# Fitting a nanobody to a helical face of a DinB-like protein

A surface that mixes hydrophobic and charged side chains poses a chemical problem: a binder must cover the nonpolar groups without stranding charges away from water. This largely helical site on a DinB-like domain-containing protein from Chloroflexota is such a surface, with leucines lying among glutamates and histidines.

Target sequence: MDKATLIRRIHEERERLLQALEGLSPEEMTDVPVVGEWTVKDILAHLAVWQGRLITALFQLEQGRRPKDLELSPAEVDALNARIYREQKDRPLERVLADLHGTFQQLLRRLERFSDADLTQPGRFPGLAGPLWELIASETYEHDAEHRVDIERWRAARRGSPGG

Starting nanobody: EVQLVESGGGLVQPGGSLRLSCAASGFPFRLYNMYWVRQAPGKGLEWVSEIDMLGLTIKYADSVEGRFTISRDNAKNTLYLQMNSLRPEDTAVYYCAKGEGGGATLESLEESRGQGTLVTVSS

A model of the two together, with the target as the first chain:
Amino acid sequence: MDKATLIRRIHEERERLLQALEGLSPEEMTDVPVVGEWTVKDILAHLAVWQGRLITALFQLEQGRRPKDLELSPAEVDALNARIYREQKDRPLERVLADLHGTFQQLLRRLERFSDADLTQPGRFPGLAGPLWELIASETYEHDAEHRVDIERWRAARRGSPGG
Amino acid sequence: EVQLVESGGGLVQPGGSLRLSCAASGFPFRLYNMYWVRQAPGKGLEWVSEIDMLGLTIKYADSVEGRFTISRDNAKNTLYLQMNSLRPEDTAVYYCAKGEGGGATLESLEESRGQGTLVTVSS
Repeated sequence: MDKATLIRRIHEERERLLQALEGLSPEEMTDVPVVGEWTVKDILAHLAVWQGRLITALFQLEQGRRPKDLELSPAEVDALNARIYREQKDRPLERVLADLHGTFQQLLRRLERFSDADLTQPGRFPGLAGPLWELIASETYEHDAEHRVDIERWRAARRGSPGG
Repeated sequence: EVQLVESGGGLVQPGGSLRLSCAASGFPFRLYNMYWVRQAPGKGLEWVSEIDMLGLTIKYADSVEGRFTISRDNAKNTLYLQMNSLRPEDTAVYYCAKGEGGGATLESLEESRGQGTLVTVSS
């Protein structure tokens, strides 16, 4: 993995995510559950908050610091996700979309400060179990892909079964 | 490299219509908010309209609302401005621009704009 490939995958998967949302009305994005209680808006807010957390972690690693919440237990992740949902639920769709945009662009600017060696060498950053690129991948394009699949499955179910 | 190429300008009578196009390349167009700005002769840059990456949030300057329609085709990397009921006051060079993260200022849009296309509204 090198920086150019990592950034390309981040762009490609975000494009696929946004393509999966094309044609939805604002009401379809805010009023209809996609997975559990979460609407499209809730999913996007969730992605934006996690991306903001990654940006903060990257800034701290760049400064030689160990981010506090770098590795959370499954229970800690569930609690954090529940808090994000409650805190973001009433945020207007326009603001959630702006958050998603802003965190994405800020992430790309932050990544430019890391070298290929920074991304690939294990043990380069204290508190990381593996190379930095793996953390970035899991929090960016793999995370986007997980929710893209949820959205695509939901949209396919709404269009109806074969024969319809 | 980022390129924005505006087209569709020309001479038109008051009350007429024009459709401007902006062909984008060198960046992932779908991932950016897009803008139209204009500059009348001897005047500063004026924001005209903006559209978000999904086409869901659309805004217009008061002077053009109800007459202009911004749209985008993400499959073709193209931004459009349909201008109806044109007035002499709409005479300007029109530019498209891509947004920076967190929102756009006129200064940032001036830095990211294309070469422009001239619209002249005159009887």

All structures and effects on binding described here come from computation, not measurement. Residues are numbered sequentially along each chain, not by an antibody scheme.

At the outset, the nanobody's CDR1 loop lies against the target helices bearing Leu18 and His101, while CDR2 reaches target Leu21, Pro26, Met29 and Glu94. Each mutant is made from, and compared with, the current lead, the best design up to that point.

## The CDR2 and CDR3 flanks

The first mutant has histidine in place of Thr57, which rests on target Glu94, and threonine in place of Glu100, which grazes target Gln105. The modelled interface deteriorates. No reliable binding geometry emerges, and the effects of the two substitutions cannot be separated.

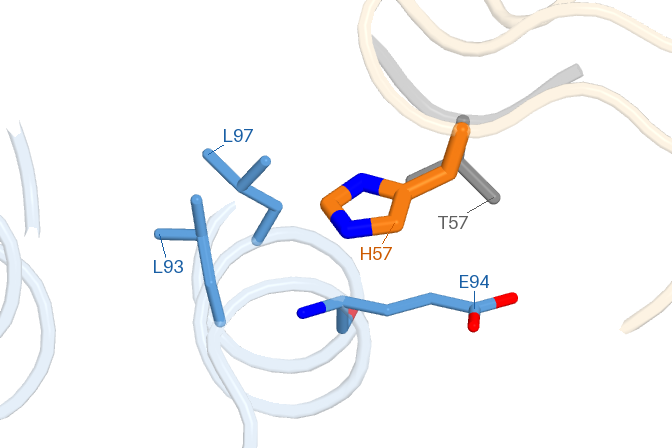
Histidine in place of Thr57 near target Leu93, Glu94 and Leu97, with the old side chain gray, the new one orange and target residues blue. In every panel, a dashed line is a polar contact in that particular model; the text counts only contacts that most of the models share.

Tryptophan in place of Leu56 is paired with histidine in place of the binder's Gly101. The leucine contacts target Pro26 and Met29, while the glycine skims target Gly102, Gln105 and Arg109. The pair is predicted to weaken binding greatly. The nanobody's placement becomes uncertain, perhaps because one or both larger side chains lack room.

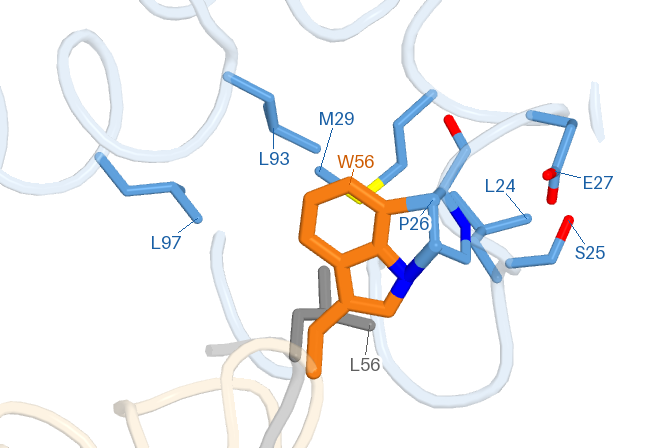
Tryptophan in place of Leu56, with target residues including Pro26, Met29, Leu93 and Leu97.

## Around target His101 and Leu18

Tyrosine in place of Asn33 alters a CDR1 residue that lies against target His101. The modelled interface improves, and this mutant becomes the current lead. Tyr33 keeps the contact, and the backbone of binder Glu100 gains a hydrogen bond to the same histidine. The aromatic ring probably offers the imidazole a broader surface than the amide does.

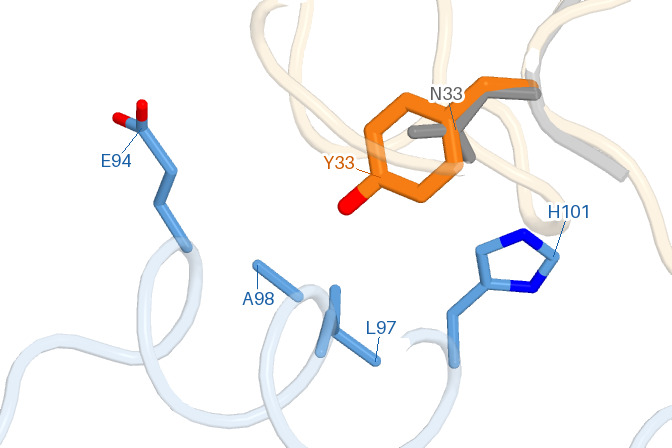
Tyrosine in place of Asn33, beside target Glu94, Leu97, Ala98 and His101.

In the current lead, binder Leu31 touches target Arg14, Glu15, Leu18 and Phe104, and its backbone hydrogen-bonds to target His101. With glycine in place of Leu31, predicted binding weakens. Only the backbone bond survives at this position, and binder Leu54 also loses a contact with target Met29. The likely cost is uncovered nonpolar surface.

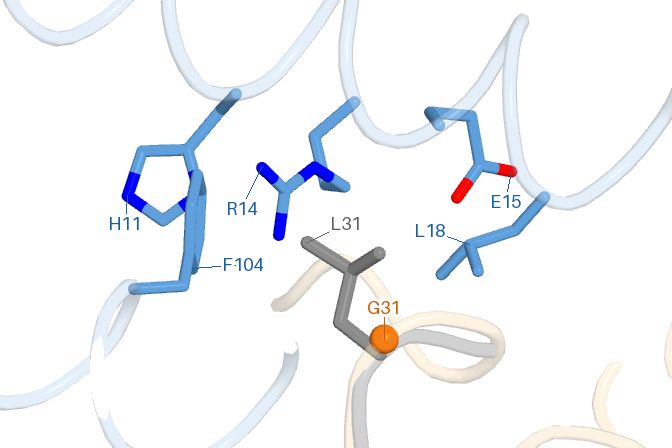
Glycine in place of Leu31, facing target His11, Arg14, Glu15, Leu18 and Phe104.

Valine in place of Leu31 presents a shorter, branched side chain to the same target residues. The modelled interface is essentially unchanged, and the current lead keeps leucine. Valine reaches target Arg14, Glu15 and Leu18 but not Phe104. Binder positions 31 and 100 lose their backbone bonds to target His101, but new hydrogen bonds from Tyr33 to target Ala98 and His101 may compensate.

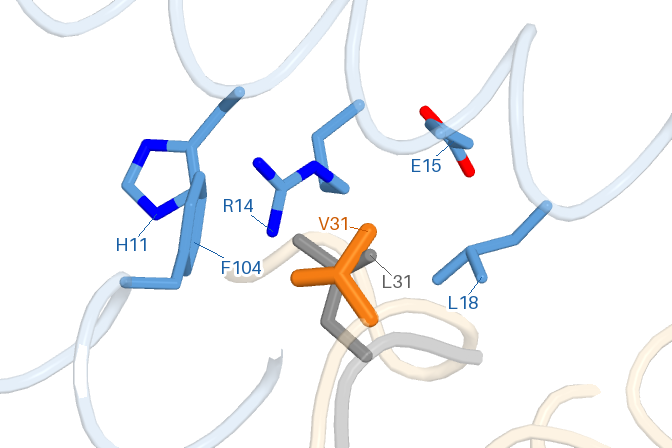
Valine in place of Leu31, among target His11, Arg14, Glu15, Leu18 and Phe104.

Proline in place of the binder's Gly102 changes a CDR3 residue with no lasting target contact. The substitution is predicted to strengthen binding and joins Tyr33 in the current lead. The ring now rests on target Ala98. Because proline restricts the backbone, it may also reduce the cost of ordering the loop.

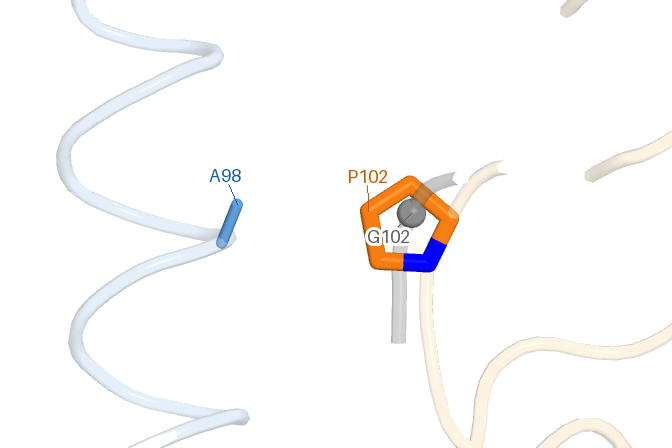
Proline in place of binder Gly102, next to target Ala98.

Valine in place of Leu31 now appears alongside Pro102, a background in which the leucine also reaches target His11. Here the modelled interface deteriorates. Valine retains the backbone bond to target His101 but misses His11 and Phe104, and no new hydrogen bonds appear. The cost of shortening this side chain seems to depend on its surroundings.

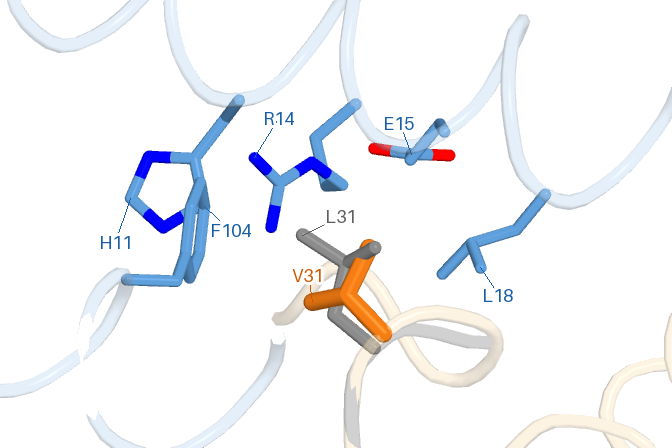
Valine in place of Leu31 in the Pro102 background, with target His11, Arg14, Glu15, Leu18 and Phe104.

## CDR1, CDR2 and the target's leucines and glutamates

Leucine in place of Asp52 replaces a CDR2 residue that only brushes target Leu97. Predicted binding weakens sharply, and no dependable arrangement of the complex remains. So light a contact does not explain the loss, although the aspartate might help shape its own loop.

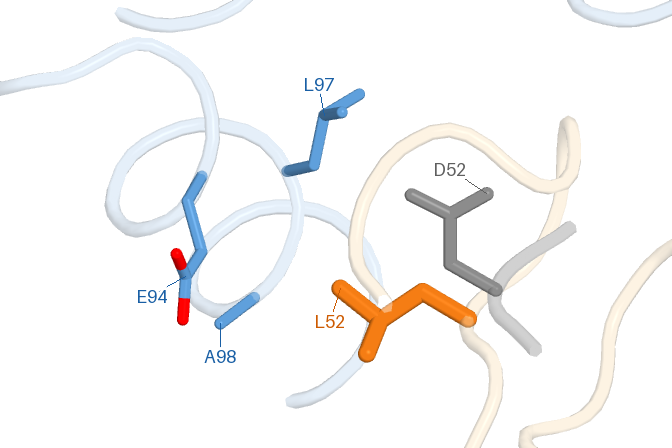
Leucine in place of Asp52, near target Glu94, Leu97 and Ala98.

The neighbouring binder residue, Met53, spans target Leu18 and His101. Proline in place of Met53 leaves predicted binding about the same and is not carried forward. Proline touches only the histidine, which loses its hydrogen bonds to the backbones of binder Leu31 and Glu100. Binder Arg30 stops packing against target Glu15, while Glu100 settles against target Gln105. These shifts do not readily explain the even outcome.

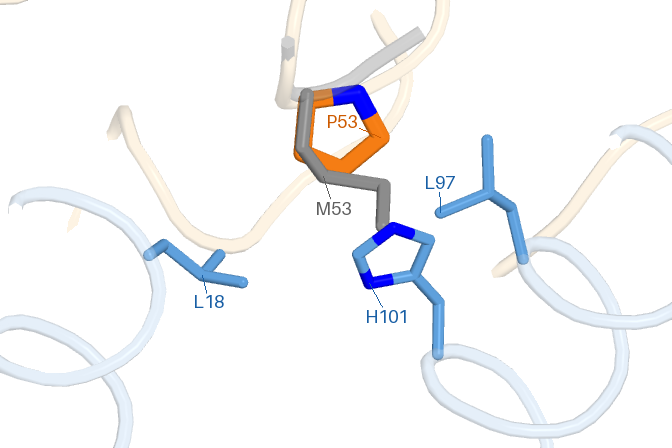
Proline in place of Met53, with target Leu18, Leu97 and His101.

Binder Arg30 lies along target Glu15, Leu18 and Gln19 and forms salt bridges with Glu15 and Glu22. With lysine in place of Arg30, the modelled interface deteriorates. Lysine touches only Glu15 and makes neither bridge. Positive charge alone appears insufficient, probably because spanning the carboxylates takes arginine's reach and broad guanidinium group.

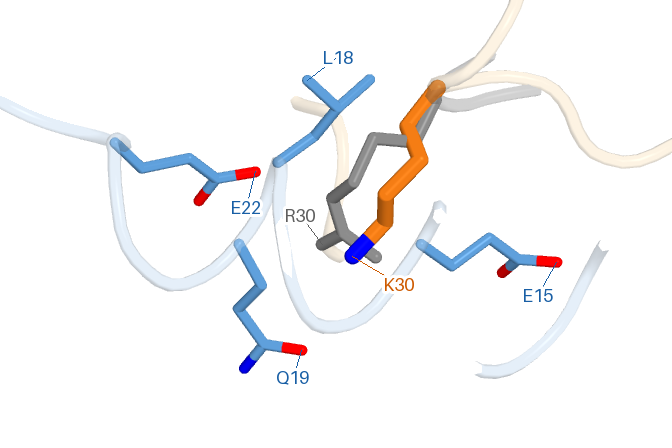
Lysine in place of Arg30, opposite target Glu15, Leu18, Gln19 and Glu22.

Another mutant combines isoleucine in place of Leu31, which sits between target His11, Leu18 and Phe104, with glutamate in place of Lys59, the salt-bridge partner of target Glu94. The modelled interface deteriorates severely. Isoleucine keeps all of leucine's contacts except His11, and binder Arg30 and Asn74 gain packing against target Glu22, but Glu59 puts a negative charge beside Glu94. Repulsion is a plausible cause, though neither substitution is tested alone.

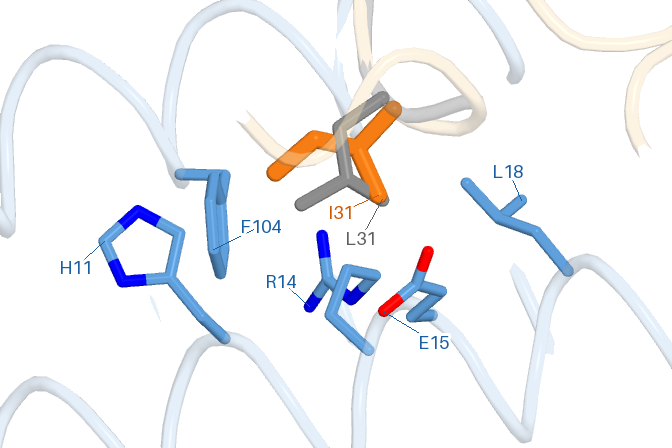
Isoleucine in place of Leu31, surrounded by target His11, Arg14, Glu15, Leu18 and Phe104.

Threonine in place of Arg30 again changes the residue bridging target Glu15 and Glu22. It is predicted to weaken binding greatly, leaving the nanobody without a well-defined position. Threonine lacks both length and charge, which may be why it fares worse than lysine.

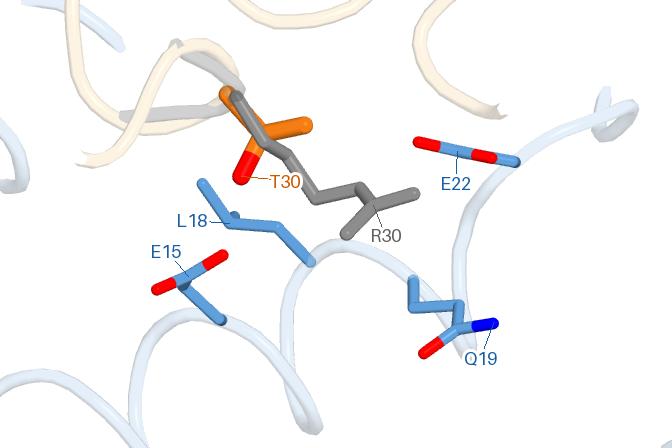
Threonine in place of Arg30, overlaid on the current lead's pose, with target Glu15, Leu18, Gln19 and Glu22.

Tryptophan in place of Leu54 enlarges a side chain that meets target Leu18 and Leu21. A large deterioration of the modelled interface follows. The new contacts cannot be assigned with confidence, but the rigid indole is probably too bulky for this space.

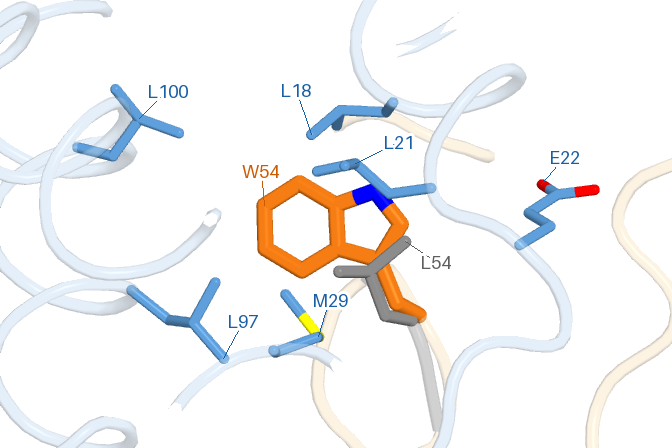
Tryptophan in place of Leu54, overlaid on the current lead's pose, with target residues including Leu18, Leu21, Met29 and Leu97.

## CDR3 and the tip of CDR2

Isoleucine in place of Asp52 comes with arginine in place of Glu100. The aspartate lies at the edge of target Leu97, and the glutamate's backbone bonds to target His101. Predicted binding falls steeply, and the complex has no trustworthy geometry. The result resembles that of leucine at position 52, but the charge reversal may also contribute.

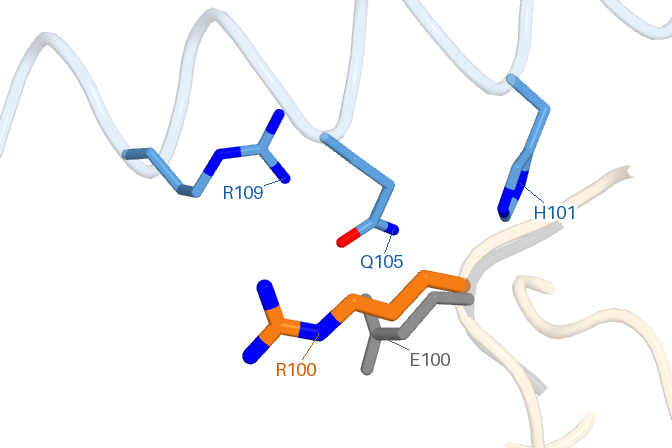
Arginine in place of Glu100, near target His101, Gln105 and Arg109.

Glycine in place of Glu100 changes that same partner of target His101 on its own. The modelled interface deteriorates. The backbone hydrogen bond persists, so the contacts offer no explanation; a looser loop or the loss of a useful negative charge could be responsible.

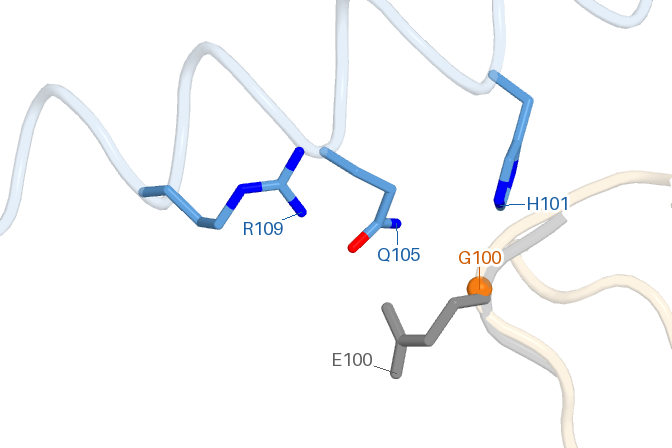
Glycine in place of Glu100, with target His101, Gln105 and Arg109.

Isoleucine in place of both Leu54 and Leu56 reshapes the tip of CDR2, where the first leucine touches target Leu18 and Leu21 and the second touches Pro26 and Met29. The modelled interface improves, and both substitutions enter the current lead. With the old contacts intact, Ile54 adds target Met29, Ile56 adds target Leu93 and Leu97, and the binder's framework residue Asn74 meets target Glu22. Different branching at the same volume seems to suit this hydrophobic patch, though the credit belongs to the pair.

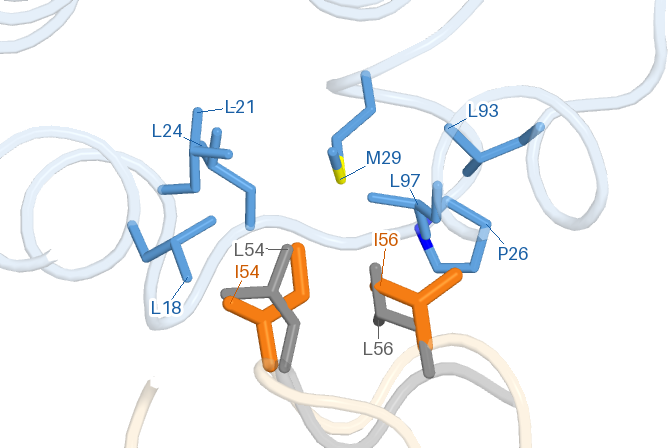
Isoleucines in place of Leu54 and Leu56, with target residues including Leu18, Leu21, Pro26, Met29, Leu93 and Leu97.

Glycine in place of the binder's Ala104 removes a methyl group from a CDR3 residue that has no persistent target contact. This is predicted to weaken binding. Glycine likewise makes no stable contact; binder Gly101 gains a backbone bond to target His101, while Asn74 leaves target Glu22. An indirect effect through loop flexibility is possible.

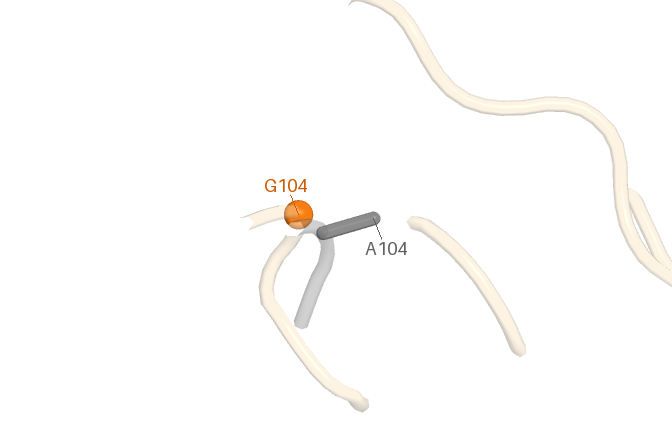
Glycine in place of Ala104, with no target residue close enough to be drawn.

## The whole interface

The best design carries Tyr33, Ile54, Ile56 and Pro102. Its interface is modelled with confidence and is greatly improved over that of the starting nanobody.

Final sequence: EVQLVESGGGLVQPGGSLRLSCAASGFPFRLYYMYWVRQAPGKGLEWVSEIDMIGITIKYADSVEGRFTISRDNAKNTLYLQMNSLRPEDTAVYYCAKGEGPGATLESLEESRGQGTLVTVSS

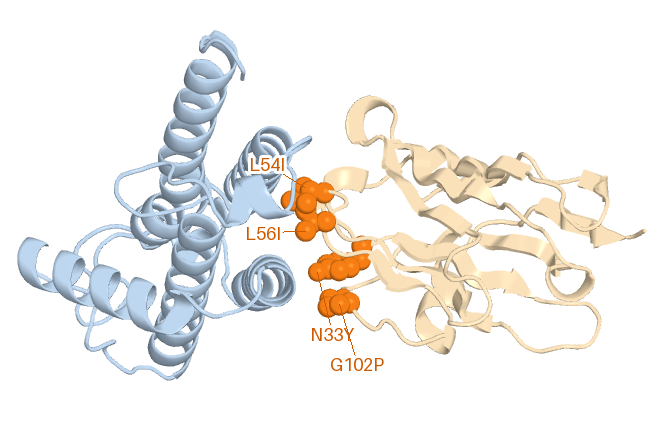
The final complex, with the target pale blue, the binder pale orange and side chains that differ from the start as orange spheres.

The predictions favor closely fitted hydrophobic side chains flanked by complementary charges. On the binder, leucine at 31 reaches target His11 and Phe104, and isoleucines at 54 and 56 together cover the patch around target Met29. Tyrosine at 33 lies against target His101, and proline at 102 against Ala98. Arginine at 30 bridges target Glu15 and Glu22, while lysine at 59 pairs with Glu94.

The predictions disfavor shortening binder residues 30 and 31, tryptophan at the CDR2 tip, a hydrophobic replacement for Asp52 and, probably, an acid facing target Glu94. They also disfavor glycine at binder positions 100 and 104, where side chains appear to matter even though they make little contact with the target.